Nanobody mutations against a DUF6624 domain-containing protein

A histidine on one helix of the target, a DUF6624 domain-containing protein from Gammaproteobacteria, lay where the starting nanobody's CDR1, CDR2 and framework side chains met. All structures here, and all verdicts on whether a mutation strengthened, weakened or maintained binding, came from computation rather than measurement.

Target sequence: MHQRNASRLKEIIRAHCWPGISLVGEEASKAAWLVAQHSVSEAGFMAECVHLLEEAVAKDDAEGWHLAFLQDRVRTLAGEPQYYGTQFDVDENGWPTPFPIKDPASVNERRAQLGLDSLEERLGQMTEQERKRRANSQHAS

Starting nanobody: QVQLQESGGGLVQAGGSLRLSCAASGNIFIYYDMGWYRQAPGKEREFVAAIDPDGITGYADSVKGRFTISRDNAKNTVYLQMNSLKPEDTAVYYCASNMGKYWGQGTQVTVSS

The predicted pose of the binder on its target:
């Protein structure tokens, strides 16, 4: 029964489509998105969730960044370049680095369409948080 | 180099409790949702619980109401409080991050009747 959360989400989708903010509220809609994000052994189901989430976002019934993250996760798990640069790895020295991005020269235009800040702003935030973590360590210097 | 290290597993009687910990090296913890998964012998690895950086949680139906995931960002540690344990919860428990790119070595939980 390792797919019970995915099965519960499938039941809601069958009855109502994506569990958007108007149907379940903001917090429950985020929890549904989190379940989809972790359905990593069910690539077909995740792709279906992306499609349904696109429709909900177009109606302002879900967050654009939820779509960006889920779509990028589906692509990265498939070994394909991501669209929005939302999925990050760490390099050999522990600094954040994005997984490959499709057509990176236009990534910020795509991010803006879903309400995301620029890739440089996001990477800068992550990098600064890591810099502060290292500086606060008694052994970082 | 990112490492995840689970601890807190063991043998417990049905109805008992255990608390698992997952310590993360590096800064991966702050930026990613973290998850717990489990794998019983001869079964596929299955989702148990997840928590995002803002503290929003999700659970498998089989553990909801009995298990609680939490995180301590200052310690780069995620926890799984496991209450009302059943023999069916017997498995190796893994923490994972970054879409399953980084996994811990696992900790055995055995629930005897």

Residues are numbered sequentially along each chain, not by an antibody scheme. The histidine, target H38, contacted binder D33, Y37, F47 and A50. Each candidate was made from the parent, meaning the best design up to that point.

The first candidate was Y32→F/G35→T, in CDR1. Binder Y32 had rested on target F88 and hydrogen-bonded to the backbone of F88 and D89, while G35 only grazed target H38. Predicted binding was essentially unchanged, and the parent was kept. F32 retained the packing, and T35 hydrogen-bonded to target H38 as binder Y37 stopped doing so. Gains and losses may have balanced.

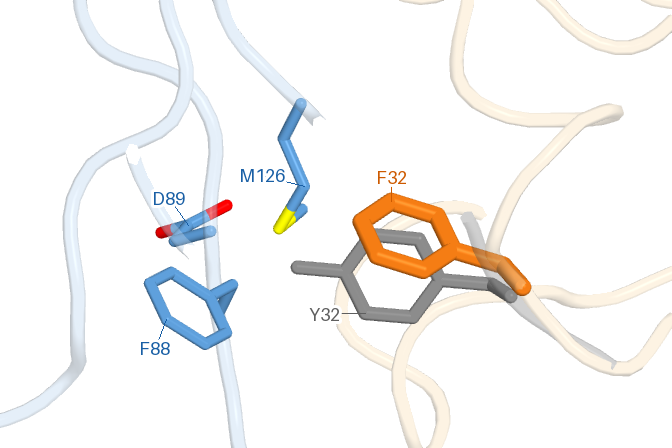
Y32→F beside target F88, D89 and M126, with the old side chain gray, the new one orange and target residues blue. Throughout, dashed lines are the polar contacts of just the one model drawn; the text goes by what most predictions agree on, which may be fewer bonds.

In N27→R/Y31→F, also in CDR1, the asparagine had hydrogen-bonded to target E130 and the tyrosine had lain against target M126. Predicted binding stayed about the same, so neither mutation was adopted. R27 bonded to the backbone of target E92 and N93, but the like charge of nearby target R134 may have offset this. F31 kept the methionine contact, which apparently needed no hydroxyl.

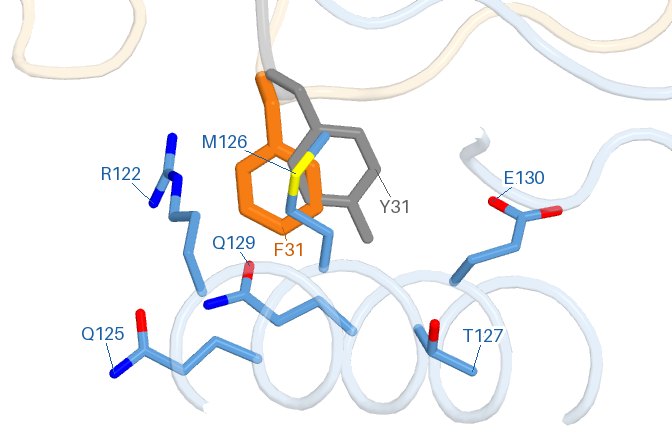
Y31→F near target R122, Q125, M126 and Q129.

A50→W/T57→L altered CDR2, where A50 had nestled against target L34 and H38 and T57 had skimmed target A31 and L34. The candidate was predicted to bind worse and was dropped. It could not be placed reliably on the target, possibly because tryptophan overfilled the space beside the helix.

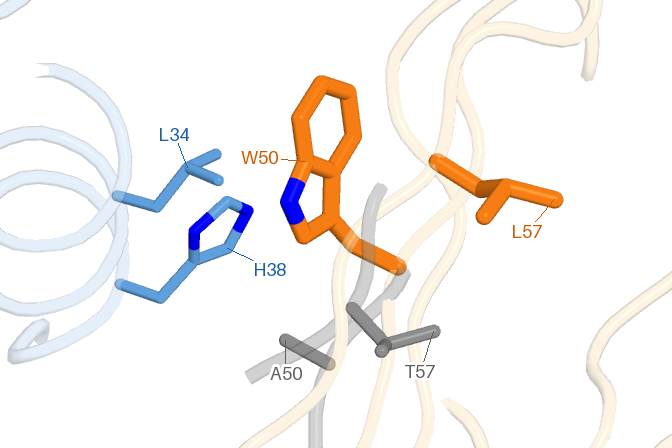
A50→W/T57→L with target L34 and H38.

N27→G/N98→G removed a CDR1 side chain that had hydrogen-bonded to target E130 and a CDR3 side chain that had bonded to target D89 and touched F99. Predicted binding improved, and this became the parent. The G98 backbone bonded to target R73, while binder I28 reached target P96 and binder Y31 reached target Q125. Glycine may have let the loops settle closer, though the two mutations' contributions could not be separated.

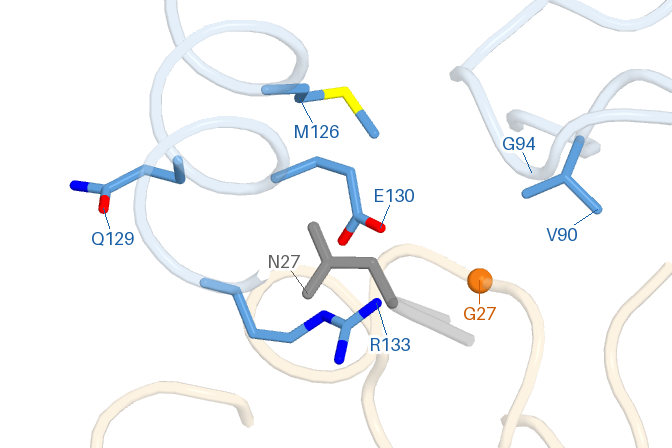
N27→G near target V90, G94, E130 and R133.

Next came Y31→W/G35→I/D52→E. Binder Y31 had contacted target Q125, M126 and Q129, G35 had sat near target H38, and D52 in CDR2 had formed a salt bridge with target K30. Predicted binding was far weaker, and the parent stood. No dependable complex emerged; all three side chains grew, so crowding was plausible.

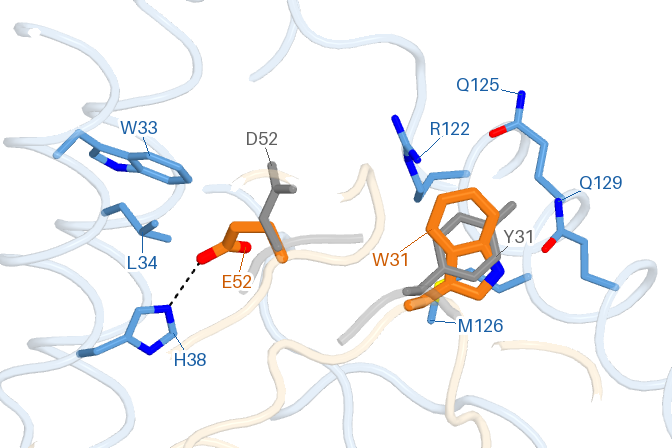
Y31→W/D52→E with target L34, H38, Q125 and M126.

Y31→F/G100→H changed the tyrosine that had bonded to the backbone of target Q125, along with a CDR3 glycine that had no consistent contact. This candidate was predicted to bind better and replaced the parent. F31 lay against target R122, M126 and Q129, and H100 met target V40. Since Y31→F had earlier been part of a neutral pair, the histidine was the likelier contributor, although it was not tested alone.

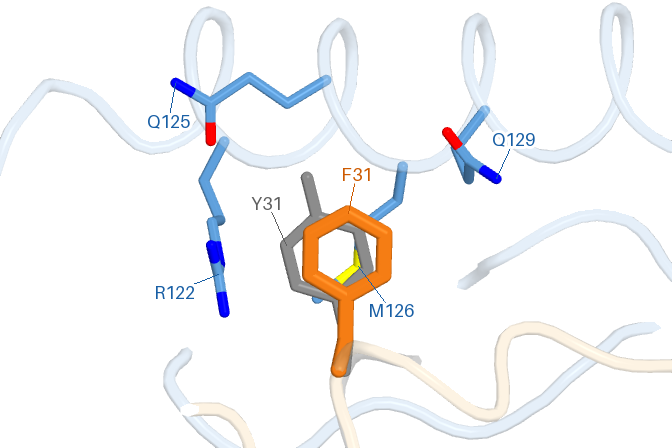
Y31→F among target R122, Q125, M126 and Q129.

The CDR2 pair A50→L/I56→D replaced the alanine against target L34 and H38 and an isoleucine resting on target K30. Predicted binding was reduced, and both were discarded. The nanobody shifted, with L50 now against target H38 and V40, and binder D33 lost its bond to that histidine. D56 formed no salt bridge with the lysine. As with tryptophan, bulk at position 50 may have displaced the binder.

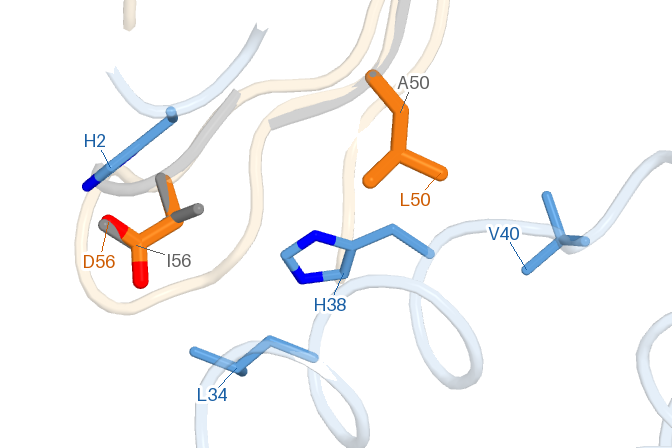
I56→D/A50→L near target H2, L34, H38 and V40, with the old binder overlaid on the new pose.

Before I30→Q/F31→L/Y102→P, binder I30 had touched target Q129, F31 had spanned target R122, M126 and Q129, and Y102 in CDR3 had hydrogen-bonded to target D89. The candidate's predicted binding was weaker, leaving the parent in place. Q30 and P102 found no lasting partners, L31 reached only Q129, and binder K101 lost its salt bridge to D89. The combined loss of contact probably accounted for the result.

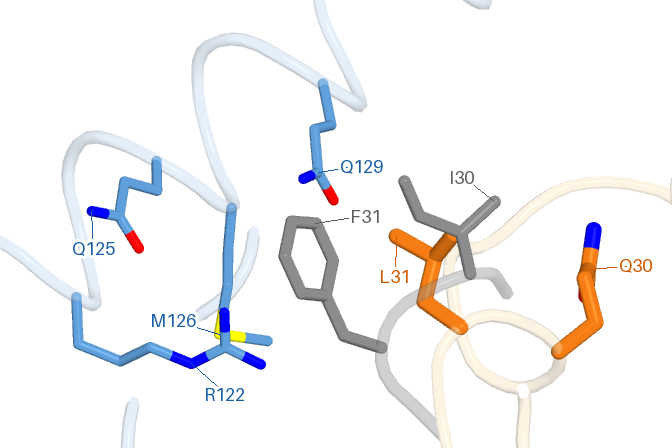
F31→L/I30→Q near target R122, M126 and Q129.

I28→R/T57→A exchanged a CDR1 isoleucine lying on target P96 and M126 and a CDR2 threonine in marginal contact with target A31 and L34. Predicted binding fell sharply, and the pair was set aside. R28 leaned on target V90 instead, while A57 remained peripheral. Putting a charge on a nonpolar patch was the likely cost.

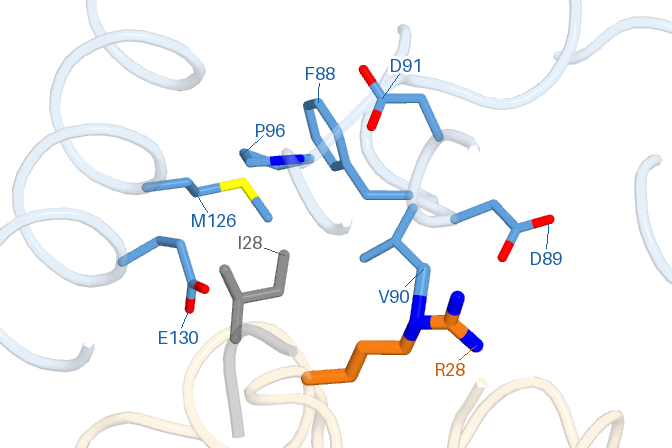
I28→R with target V90, P96, M126 and E130.

In D33→L/I51→Y, the CDR1 aspartate had touched target L34, hydrogen-bonded to H38 and formed a salt bridge with R73; the CDR2 isoleucine had scarcely reached L34. This candidate was predicted to bind far worse and was not kept. Its placement was uncertain. Leucine could not have made the aspartate's polar bonds, but the tyrosine might also have disturbed CDR2.

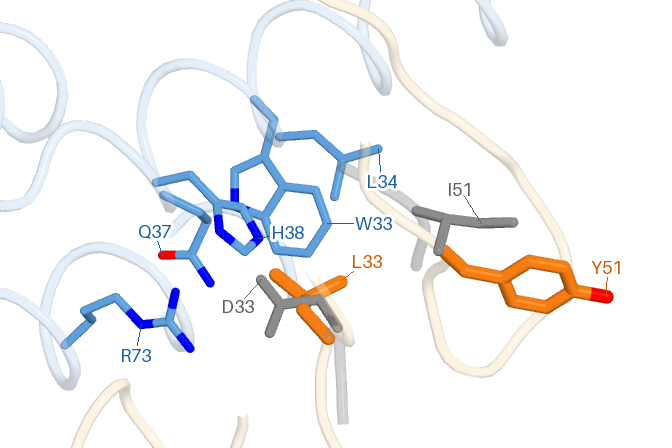
D33→L/I51→Y with target L34, H38 and R73.

Y32→L/G98→N replaced the tyrosine bonded to the backbone of target F88 and a glycine with no stable contact in this parent. Predicted binding was reduced, so the parent remained. L32 made no steady contact, N98 only brushed target R73 and Q87, and binder D33 lost its bonds to target H38 and R73. A side chain at 98 may have intruded on this polar cluster, or the missing ring may have mattered.

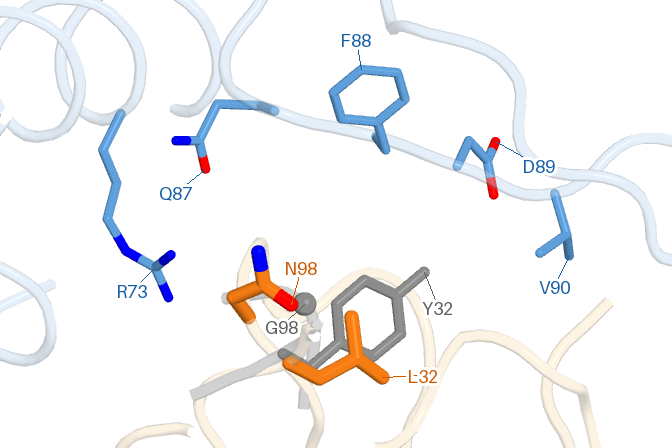
G98→N/Y32→L near target R73, Q87 and F88.

G26→Q/I28→F/K101→Q spanned CDR1 and CDR3. Binder G26 had hardly touched target R133, I28 had covered target P96 and M126, and K101 had paired with target D89 and rested on F99. Predicted binding was far stronger, making this the parent. In a shifted pose, F28 lay across target V90, P96, M126 and E130, Q26 met target V90, G94 and E130, and Q101 moved to target L77. The binder backbone also gained bonds to target E130 and R133. Broader CDR1 packing probably outweighed the lost salt bridges of binder K101 and D33.

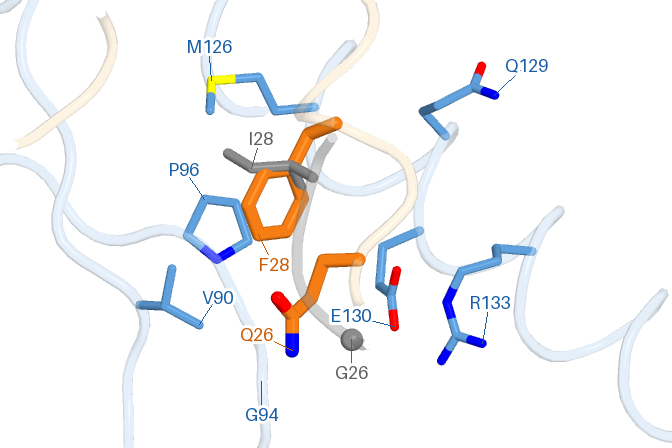
I28→F/G26→Q among target V90, G94, P96, M126 and E130.

Q26→G/F28→I/H100→G restored three starting residues. Binder Q26 and F28 had shared target V90 and E130, while H100 had touched target F99 and bonded through its backbone to target R73. Predicted binding was greatly reduced, and the parent was retained. Both glycines made little or no contact, and I28 kept the nonpolar patch but missed E130. With Q101 still present, the result suggested that the larger side chains mattered as a group.

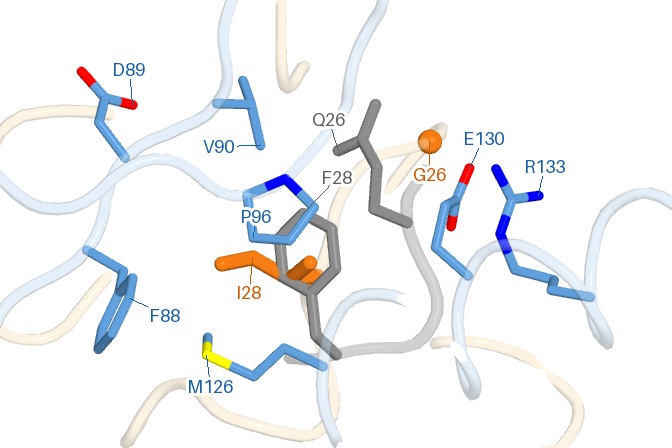
F28→I/Q26→G near target V90, P96, M126 and R133.

G35→N/A50→H/G98→R changed one residue in each CDR. Binder G35 and A50 had faced target H38, and the G98 backbone had bonded to target R73 and Q87. The candidate was predicted to bind much worse and went no further. No reliable pose was found, perhaps because one or more of these positions lacked room.

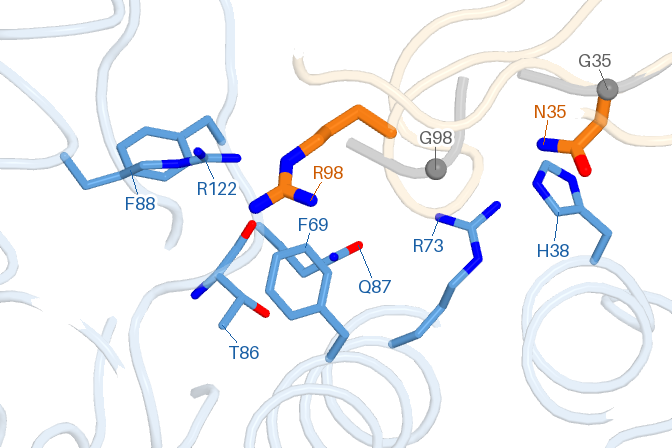
G98→R/G35→N near target H38, R73 and Q87, with the candidate overlaid on the parent's pose.

In F28→R/F31→L/Y59→N, the two CDR1 rings had flanked target M126, and Y59 in CDR2 had rested on target Q3 and paired backbone to backbone with target R4, N5 and A6. Predicted binding was far weaker, and the parent stayed. R28 turned to target Q129 and R133, L31 kept only Q129, and N59 lost the backbone pairing. Loss of aromatic packing probably loosened both regions.

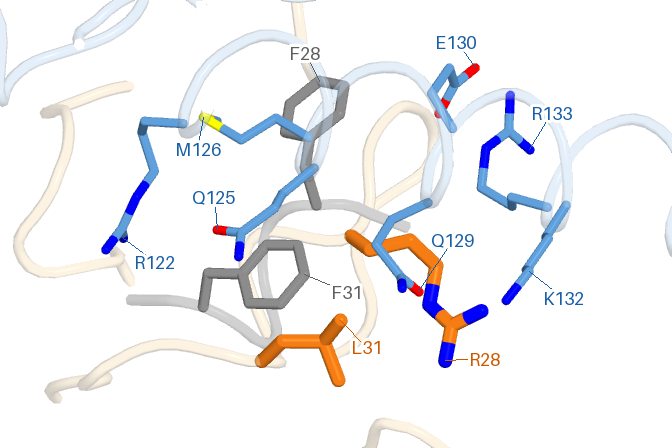
F28→R/F31→L near target M126, Q129 and R133.

The best design overall was the last parent, carrying G26→Q/N27→G/I28→F/Y31→F/N98→G/G100→H/K101→Q. It was predicted to bind far better than the start, and its interface was modelled with confidence.

Final nanobody: QVQLQESGGGLVQAGGSLRLSCAASQGFFIFYDMGWYRQAPGKEREFVAAIDPDGITGYADSVKGRFTISRDNAKNTVYLQMNSLKPEDTAVYYCASGMHQYWGQGTQVTVSS

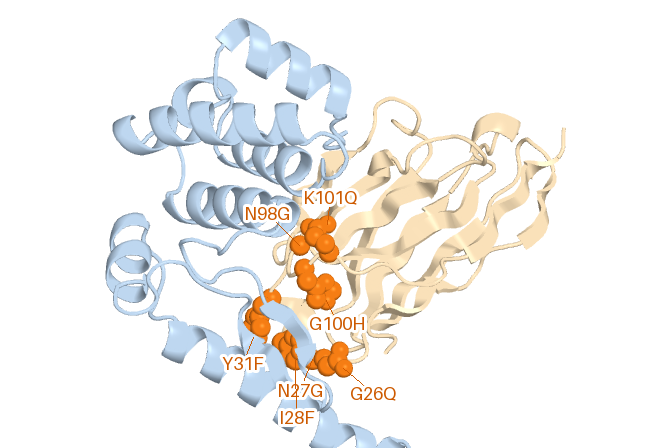
The final complex, with the target pale blue, the binder pale orange and side chains differing from the start as orange spheres.

Because mutations always came in groups, preferences at single positions were inferred. The predictions favored phenylalanine at binder position 28, over target V90, P96 and M126, supported by glutamine at 26, glycine at 27, and phenylalanine or tyrosine at 31. Around target H38, they favored a hydrogen-bonding aspartate at binder 33, alanine at 50 and a small residue at 35, where threonine was tolerated. In CDR3 they favored glycine at 98, with its backbone close to target R73, and histidine at 100, while binder Y32, Y59 and Y102 supplied further packing and hydrogen bonds. Salt bridges to target R73 and D89 appeared dispensable once packing broadened. The changes to avoid, by these predictions, were arginine at binder 28, leucine at 31 to 33, and added bulk at 50 or 98.